Designing a nanobody against the sensor kinase TodS

The site on TodS, a sensor histidine kinase from Gammaproteobacteria, poses a mixed chemical problem. Hydrophobic side chains lie beside a β-strand edge and a helix bearing glutamates, so a binder has to accommodate greasy surface, exposed backbone and negative charge within a small area.

Target sequence: MTQAIKILAVDDDELILNYIKSTLSPNYQVITTPSAHQAFEMIIRFRPDLLITDIVMDELDGLALSSLVRVARGSSDIPIIVLSAHDNDEIRAELAENEINLFLQKPCRASELLESVKALIEG

Starting nanobody: QVQLVESGGGLVQAGGSLKVSCAASGRTKGLLLMAWFRQAPGKEREFVSGIDFRGRTYYADSVKGRFTISRDNTKNTVSLQMDSLKPEDTAVYYCAASRVFIPPKLTESDFKYWGQGTQVTVSS

Backbone model:
């Protein structure tokens, strides 16, 4: 039986979450949450194949979430996309330090998001 | 892991052409950026050309218009067609790859995987 590819998207903006879900759901099983704390619990429990996260969130930012993913047993290798409105040298250095695979600036086209996920998951 | 093997180097006269190729094997899923670097004797290794997962291409100013990078997805290969070669293009050419695409600076630090290099010699 073929197991569906699972993507977890974390962003405190529900419009962004809806956009990600509508874009990726035709091809993948997409789970969304506005809460970085819930996101870490979901990563441990559901073992998504890819994480999409925003940098700036109210409780735990996406870079902290990414760092936790990298040290957690069973999830340290999952690809991580950061989707953010901000792009500067400080952010780029922090992304590299936290072993992020791909940075996408908001807004991104649906085709760019789809191609990015495909490159990380399907090759 | 990923293994990168270059081929196609050799001796060519100035004004001539040469094609170098890089074959990737192993865990090639998730390679987002592939590139060519070169190192001439006594000099630092420098970026030559790159191609990303969306097929966007990048060139050092010194090779723009003369070199063309391409990717063959069916063979997991990246090639560099080098036309109008000059003696200053003489170098060891290295294939490099990365699982990371954060708008790159296209420096050595952006790449984790490296081939052993292939020699290109352009005689005057």
């Amino acid at each position: 039986m073929t197991q569906a590819i699972k993507i977890l998207a974390v962003d405190d903006d529900e419009l962004i979450l809806n956009y990600i879900k509508s874009t990726l759901s035709p091809n993948y099983q997409v789970i969304t949450t506005p809460s970085a704390h819930q996101a870490f619990e979901m990563i441990i429990r559901f073992r998504p194949d890819l994480l999409i996260t925003d940098i700036v969130m109210d409780e735990l930012d996406g870079l902290a979430l990414s760092s936790l993913v990298r040290v957690a047993r069973g999830s340290s290798d999952i690809p991580i996309i950061v989707l953010s409105a901000h792009d500067n040298d400080e952010i780029r250095a922090e992304l590299a330090e936290n072993e992020i695979n791909l940075f996408l600036q908001k807004p991104c086209r649906a085709s760019e998001l789809l191609e990015s996920v495909k490159a990380l998951i399907e090759g | 892991q990923v293994q990168l093997v270059e081929s196609g180097g050799g001796l060519v006269q100035a004004g001539g052409s040469l094609k170098v190729s890089c074959a990737a094997s192993g865990r090639t899923k998730g390679l987002l950026l592939m590139a060519w670097f070169r190192q001439a004797p006594g000099k630092e290794r420098e970026f030559v050309s790159g191609i990303d997962f969306r097929g966007r291409t990048y060139y050092a100013d010194s090779v723009k218009g003369r070199f063309t990078i391409s990717r063959d997805n069916t063979k997991n290969t990246v090639s560099l067609q080098m036309d109008s070669l000059k003696p200053e293009d003489t170098a060891v050419y290295y294939c490099a790859a990365s699982r990371v695409f954060i708008p790159p600076k296209l420096t050595e630090s952006d790449f984790k995987y490296w081939g052993q290099g292939t020699q290109v010699t352009v005689s005057s």

Residues are numbered sequentially along each chain, not by an antibody scheme. All structures and outcomes here come from computer models, and none has been checked by experiment. Each mutant is made from, and compared with, the best design so far, called the template.

1. Q: In the binder, G30 of CDR1 makes a backbone hydrogen bond with target A119, and I102 of CDR3 packs against target R92, L95 and F103. What does G30→N/I102→L do?
A: Predicted affinity falls sharply, and the model cannot place the binder reliably. Asparagine may crowd the close backbone approach, or leucine may fit its patch badly; the pair cannot tell us which.

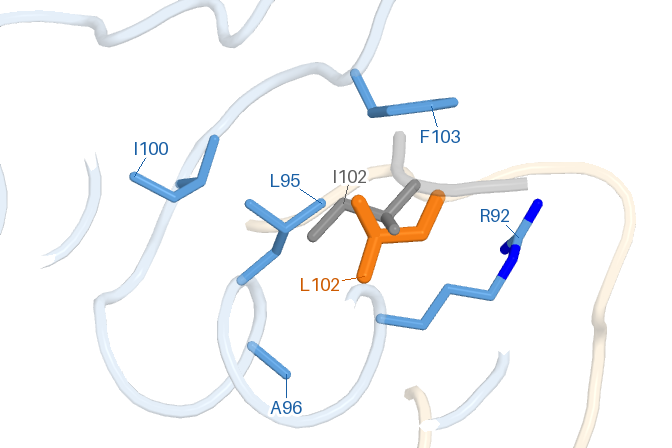
I102→L near target R92, L95 and F103, with the old side chain gray, the new one orange and target residues blue. Only one of the repeated predictions is pictured each time, with dashes for its possible hydrogen bonds; the description keeps to bonds found in a majority of the models.

2. Q: Binder F53, in CDR2, rests on target L102, S116 and A119, while binder I102 covers target R92, L95 and F103. How does F53→M/I102→L fare?
A: It is a far poorer predicted binder, with no dependable binding geometry. Both swaps remain hydrophobic, so shape probably matters. Leucine at 102 recurs from mutant 1, making it a suspect, though it has not been isolated.

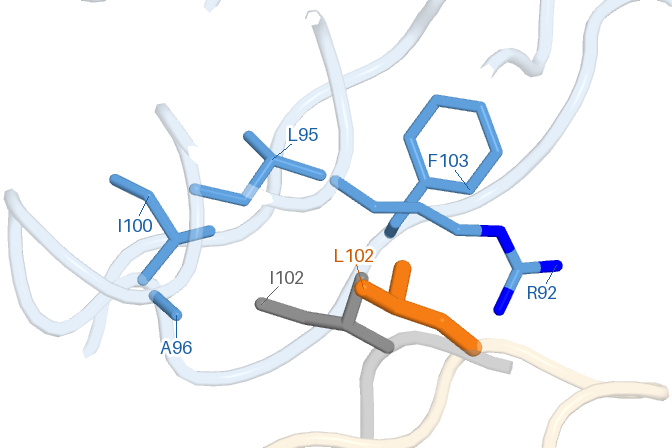
I102→L beside target R92, L95, A96 and F103.

3. Q: What if F53→Y is made alone, adding a hydroxyl to the binder ring that lies on target L102, S116 and A119?
A: The swap is predicted to strengthen binding. Tyrosine keeps all three contacts and adds a hydrogen bond to target S116, which plausibly explains the gain at a spot that is partly greasy and partly polar. Y53 joins the template.

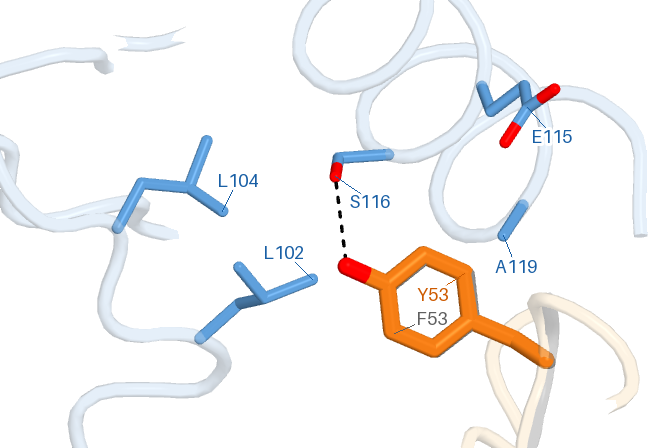
F53→Y with target L102, S116 and A119.

4. Q: Binder L32, in CDR1, packs against target L102 and L120, and binder V100, in CDR3, only grazes target I100 and N101. What follows from L32→D/V100→I?
A: The mutant is expected to be a much weaker binder, and its placement is uncertain. Pressing a carboxylate against two leucines is the likelier cause, since burying a charge is costly, but the isoleucine may contribute.

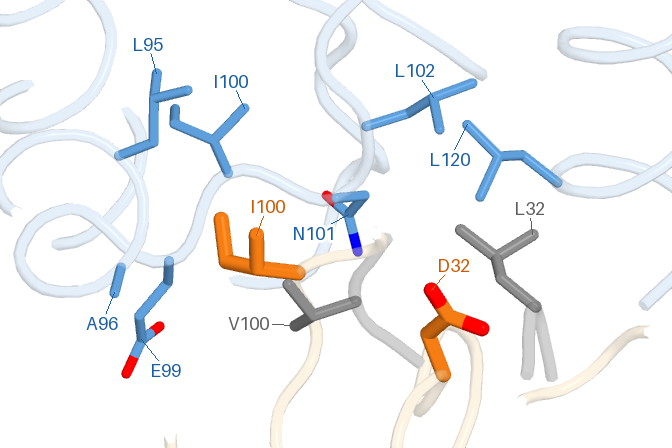
L32→D/V100→I with target I100, N101, L102 and L120.

5. Q: The template's I102 contacts target R92, L95, A96 and F103. What is the effect of removing one carbon with I102→V?
A: Predicted affinity falls. Valine touches target L95, L102 and F103 but no longer R92 or A96, and binder F101 loses its backbone hydrogen bond to target F103. Isoleucine's extra reach appears to fill the patch and steady the neighbouring backbone.

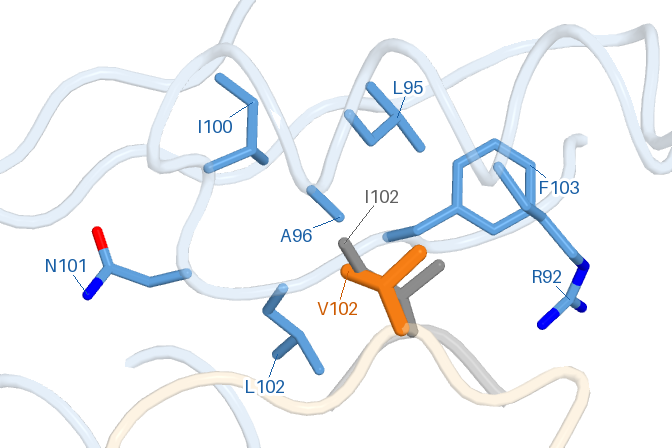
I102→V among target R92, L95, A96 and F103.

6. Q: Binder L32 sits against target L102 and L120. How does its isomer perform in L32→I?
A: This swap is predicted to be deleterious. Isoleucine keeps both contacts and adds target A119, yet binder F101 loses its backbone bond to target F103, and binder I102 stops packing there. Branching nearer the backbone may shift the binder enough to disturb CDR3.

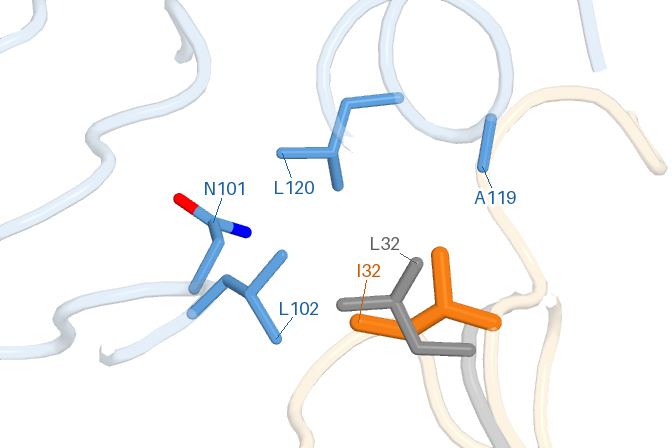
L32→I beside target L102, A119 and L120.

7. Q: Binder R54, in CDR2, lies against target E112 and forms salt bridges with both E112 and E115. What happens with R54→Y?
A: It is predicted to weaken binding greatly, and no trustworthy complex emerges. Tyrosine can donate a hydrogen bond but cannot offset the glutamates' charge, so this acidic patch probably needs a cation.

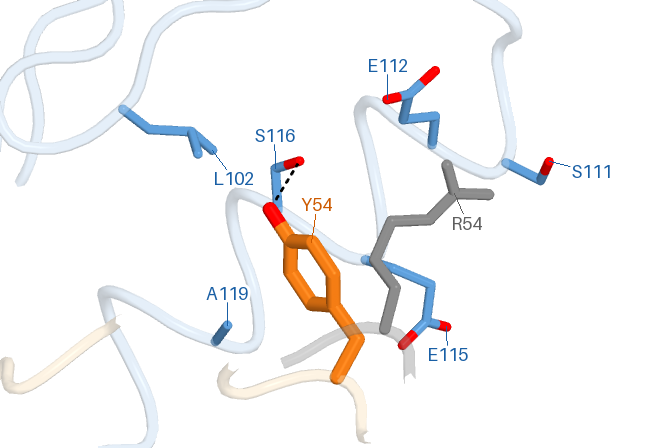
R54→Y facing target E112 and E115.

8. Q: Binder F101 pairs its backbone with target N101 and F103, and binder I102 packs on target R92, L95, A96 and F103. How does F101→R/I102→N compare?
A: Predicted affinity drops steeply, leaving the binder's position unresolved. Backbone bonds could in principle survive, but two polar side chains probably suit this largely hydrophobic stretch poorly. Their separate effects are unknown.

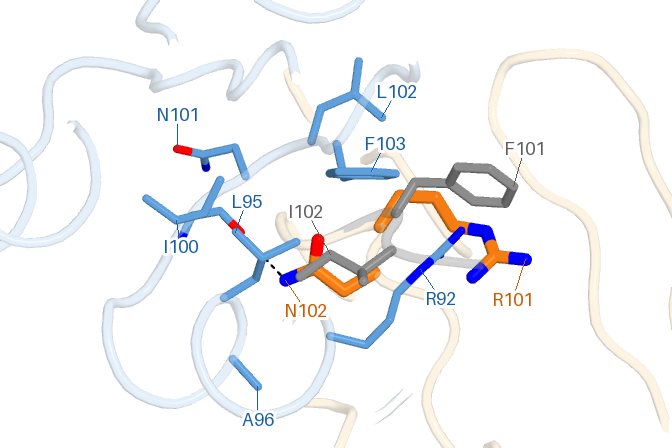
F101→R/I102→N near target L95, N101, L102 and F103.

9. Q: Binder V100 makes only glancing contact with target I100 and N101. What does a large ring do here, in V100→Y?
A: The mutant is a poorer predicted binder. Tyrosine packs against target E99, I100 and N101, but binder I102 loses contact with target F103. The added bulk may nudge CDR3 away from more valuable packing.

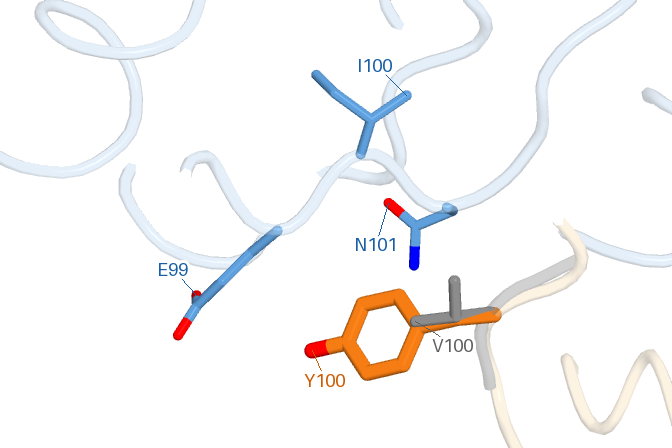
V100→Y alongside target E99, I100 and N101.

10. Q: Binder G30 bonds to the backbone of target A119, while binder Y53 packs on target L102, S116 and A119 and hydrogen-bonds to S116. What comes of G30→E/Y53→L?
A: A far weaker binder is expected, and the model settles on no convincing arrangement. Leucine gives up both ring and hydroxyl, while glutamate brings bulk and negative charge to the end of an acidic helix. Either could be responsible.

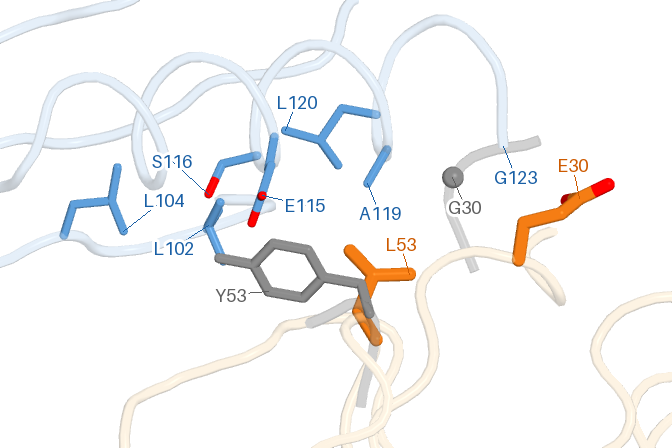
G30→E/Y53→L with target L102, S116, A119 and L120.

11. Q: In CDR1, binder K29 lies along target I121, E122 and G123, next to the backbone bond from binder G30 to target A119. What is the result of K29→N/G30→F?
A: The pair is predicted to be strongly deleterious, with no reliable docking. Phenylalanine may not fit where glycine approaches the helix, although the loss of lysine is not assessed separately.

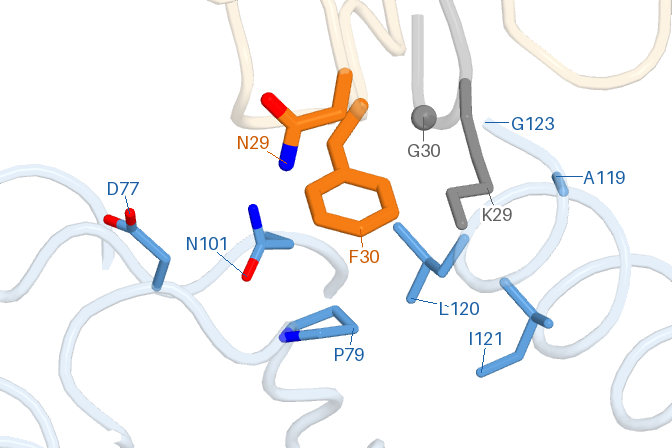
K29→N/G30→F near target A119, L120, I121 and G123.

12. Q: Binder G30 meets the backbone of target A119, and binder L32 covers target L102 and L120. How do small polar residues fare in G30→D/L32→S?
A: Predicted affinity falls a long way, and the bound orientation is unclear. Serine probably leaves the leucines poorly covered. Every G30 replacement so far accompanies a large predicted loss, but always with a second swap, so a need for glycine remains an inference.

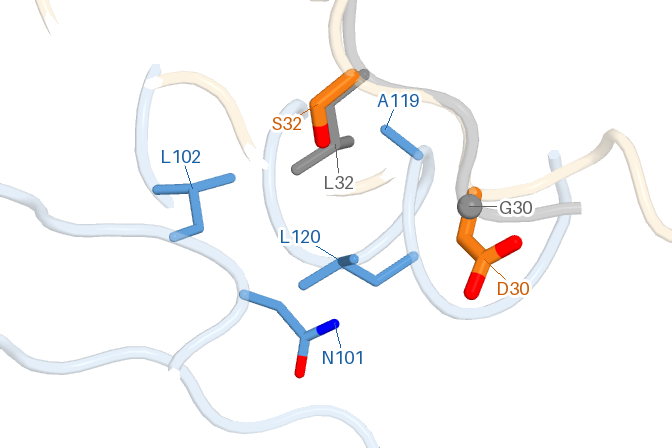
G30→D/L32→S laid onto the earlier design's pose, with target L102, A119 and L120.

13. Q: Binder L32 contacts target L102 and L120, and binder R54 forms salt bridges with target E112 and E115. What does L32→F/R54→W do?
A: It is predicted to weaken binding severely, and the model finds no credible fit. Losing the charge could suffice, as mutant 7 suggests, so little can be concluded about phenylalanine at 32.

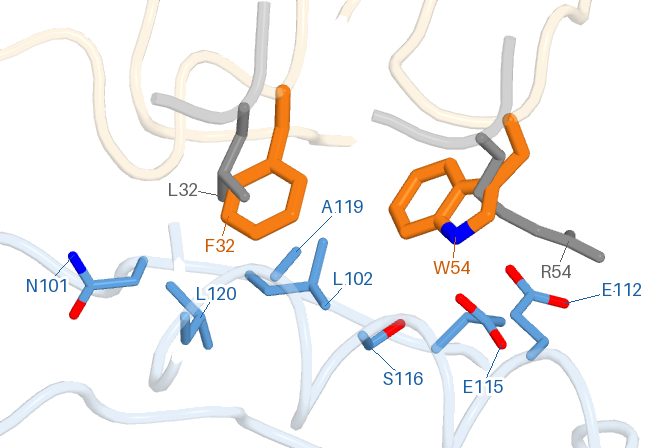
L32→F/R54→W with target L102, E112, E115 and L120.

14. Q: Binder V100 just brushes target I100 and N101. How does a ring without a hydroxyl behave, in V100→F?
A: The mutant is expected to be a weaker binder. Like tyrosine, phenylalanine packs on target E99, I100 and N101, but this time binder R99 loses its backbone hydrogen bond to N101. Both rings seem to gain contact at a neighbour's expense.

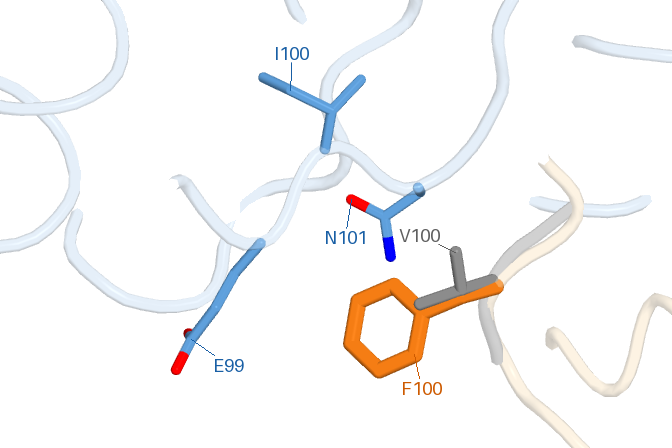
V100→F next to target E99, I100 and N101.

15. Q: Binder K29 packs along target I121, E122 and G123. What is the effect of K29→P?
A: Predicted affinity rises. Proline packs only on target E122, and binder P103 loses a backbone hydrogen bond to target R92, so the contacts do not explain the gain. Proline may stiffen CDR1 in a useful shape. P29 joins Y53 in the template.

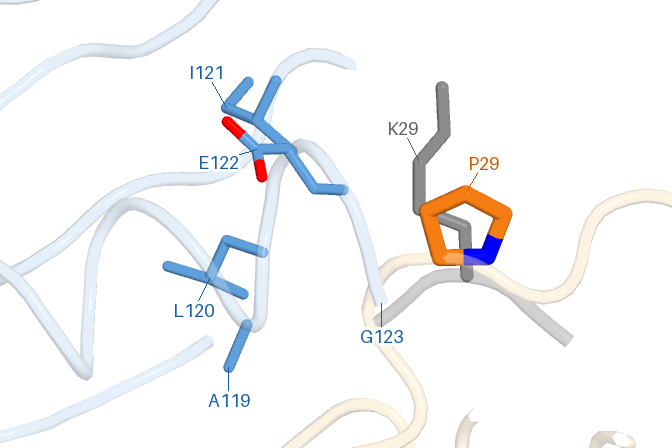
K29→P near target I121, E122 and G123.

16. Q: Binder R27, in CDR1, scarcely reaches target D77, while binder F101 packs on target L102 and pairs with the backbones of target N101 and F103. How does R27→K/F101→W fare?
A: It is a poorer predicted binder. Lysine gains a salt bridge with D77, but tryptophan retains only the bond to N101. The lost strand pairing and packing probably outweigh a peripheral charge pair.

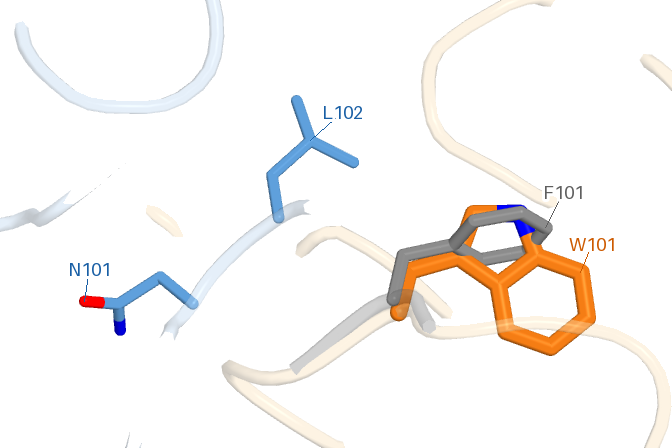
F101→W beside target N101 and L102.

17. Q: Binder R54 forms salt bridges with target E112 and E115, and binder V100 lightly touches target I100 and N101. What happens with R54→K/V100→Q?
A: Together they are predicted to be beneficial. Lysine packs on both glutamates and keeps the E112 salt bridge, while glutamine hydrogen-bonds to the backbones of target A96 and I100. Binder Y53 loses its bond to target S116. Glutamine's bonds may outweigh the losses, but neither swap is isolated. Both enter the template.

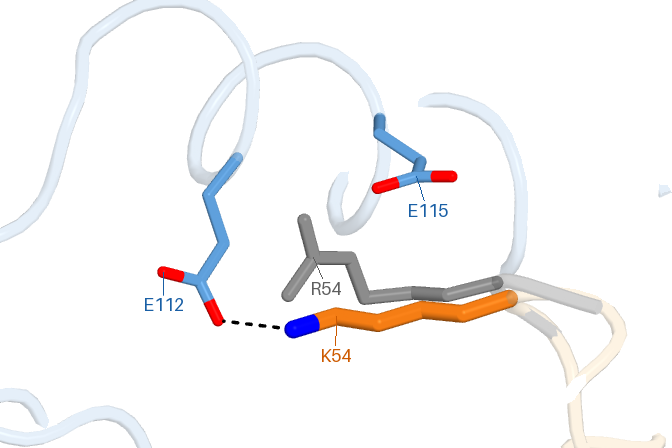
R54→K facing target E112 and E115.

18. Q: Binder Q100 bonds to the backbones of target A96 and I100, while binder F101 packs on target L102 and pairs with target N101 and F103. What follows from Q100→R/F101→L?
A: Predicted affinity falls. Arginine keeps the A96 bond and packs on target I100 and N101; leucine keeps the N101 bond and L102 contact. However, the bonds to target I100 and F103 disappear, binder I102 leaves target A96 and F103, and binder L32 leaves target A119. Binder R27 gains a salt bridge with target D77, and binder Y53 touches target E115 and regains its S116 bond, but these apparently cannot compensate for a loosened CDR3.

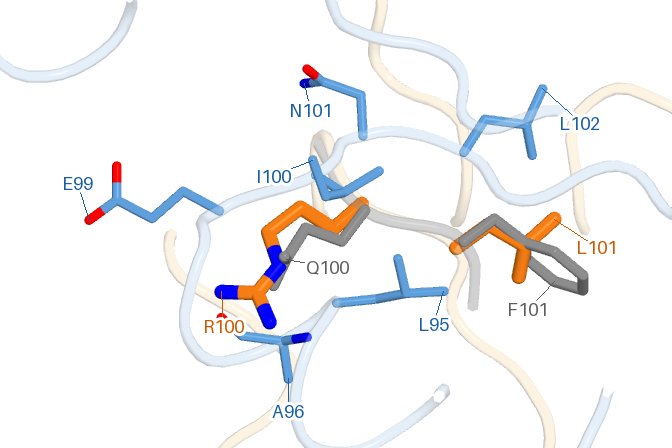
Q100→R/F101→L with target A96, I100, N101 and L102.

The best design is mutant 17, carrying K29→P/F53→Y/R54→K/V100→Q. It is a far better predicted binder than the starting nanobody, and its interface is modelled with confidence.

Final sequence: QVQLVESGGGLVQAGGSLKVSCAASGRTPGLLLMAWFRQAPGKEREFVSGIDYKGRTYYADSVKGRFTISRDNTKNTVSLQMDSLKPEDTAVYYCAASRQFIPPKLTESDFKYWGQGTQVTVSS

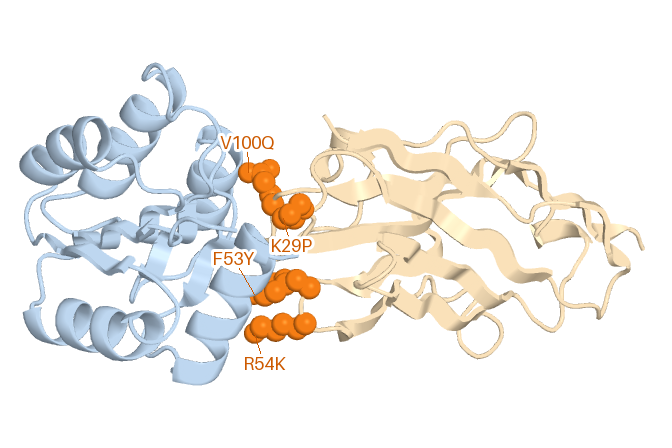
The final complex, with the target pale blue, the binder pale orange and the side chains that differ from the start as orange spheres.

What does TodS want from a binder? The predictions favor a CDR3 that pairs with the target backbone at N101 and F103, with phenylalanine at binder position 101 and isoleucine at 102 covering the adjacent hydrophobic surface. At binder position 100, they favor a slender polar side chain such as glutamine, which can reach the target backbone at A96 and I100, though it appears only together with K54.

In the other loops, they favor leucine at binder position 32 against target L102 and L120, tyrosine at 53 over target S116 and A119, and a positive charge at 54 facing target E112 and E115. Proline suits binder position 29, and glycine is the safest choice at 30.

The predictions argue against aromatic rings at binder position 100, an uncharged residue at 54, and polar or reshaped side chains at 32 and 102. New contacts seem a poor trade when they cost the binder its backbone bonds or packing along target N101 to F103.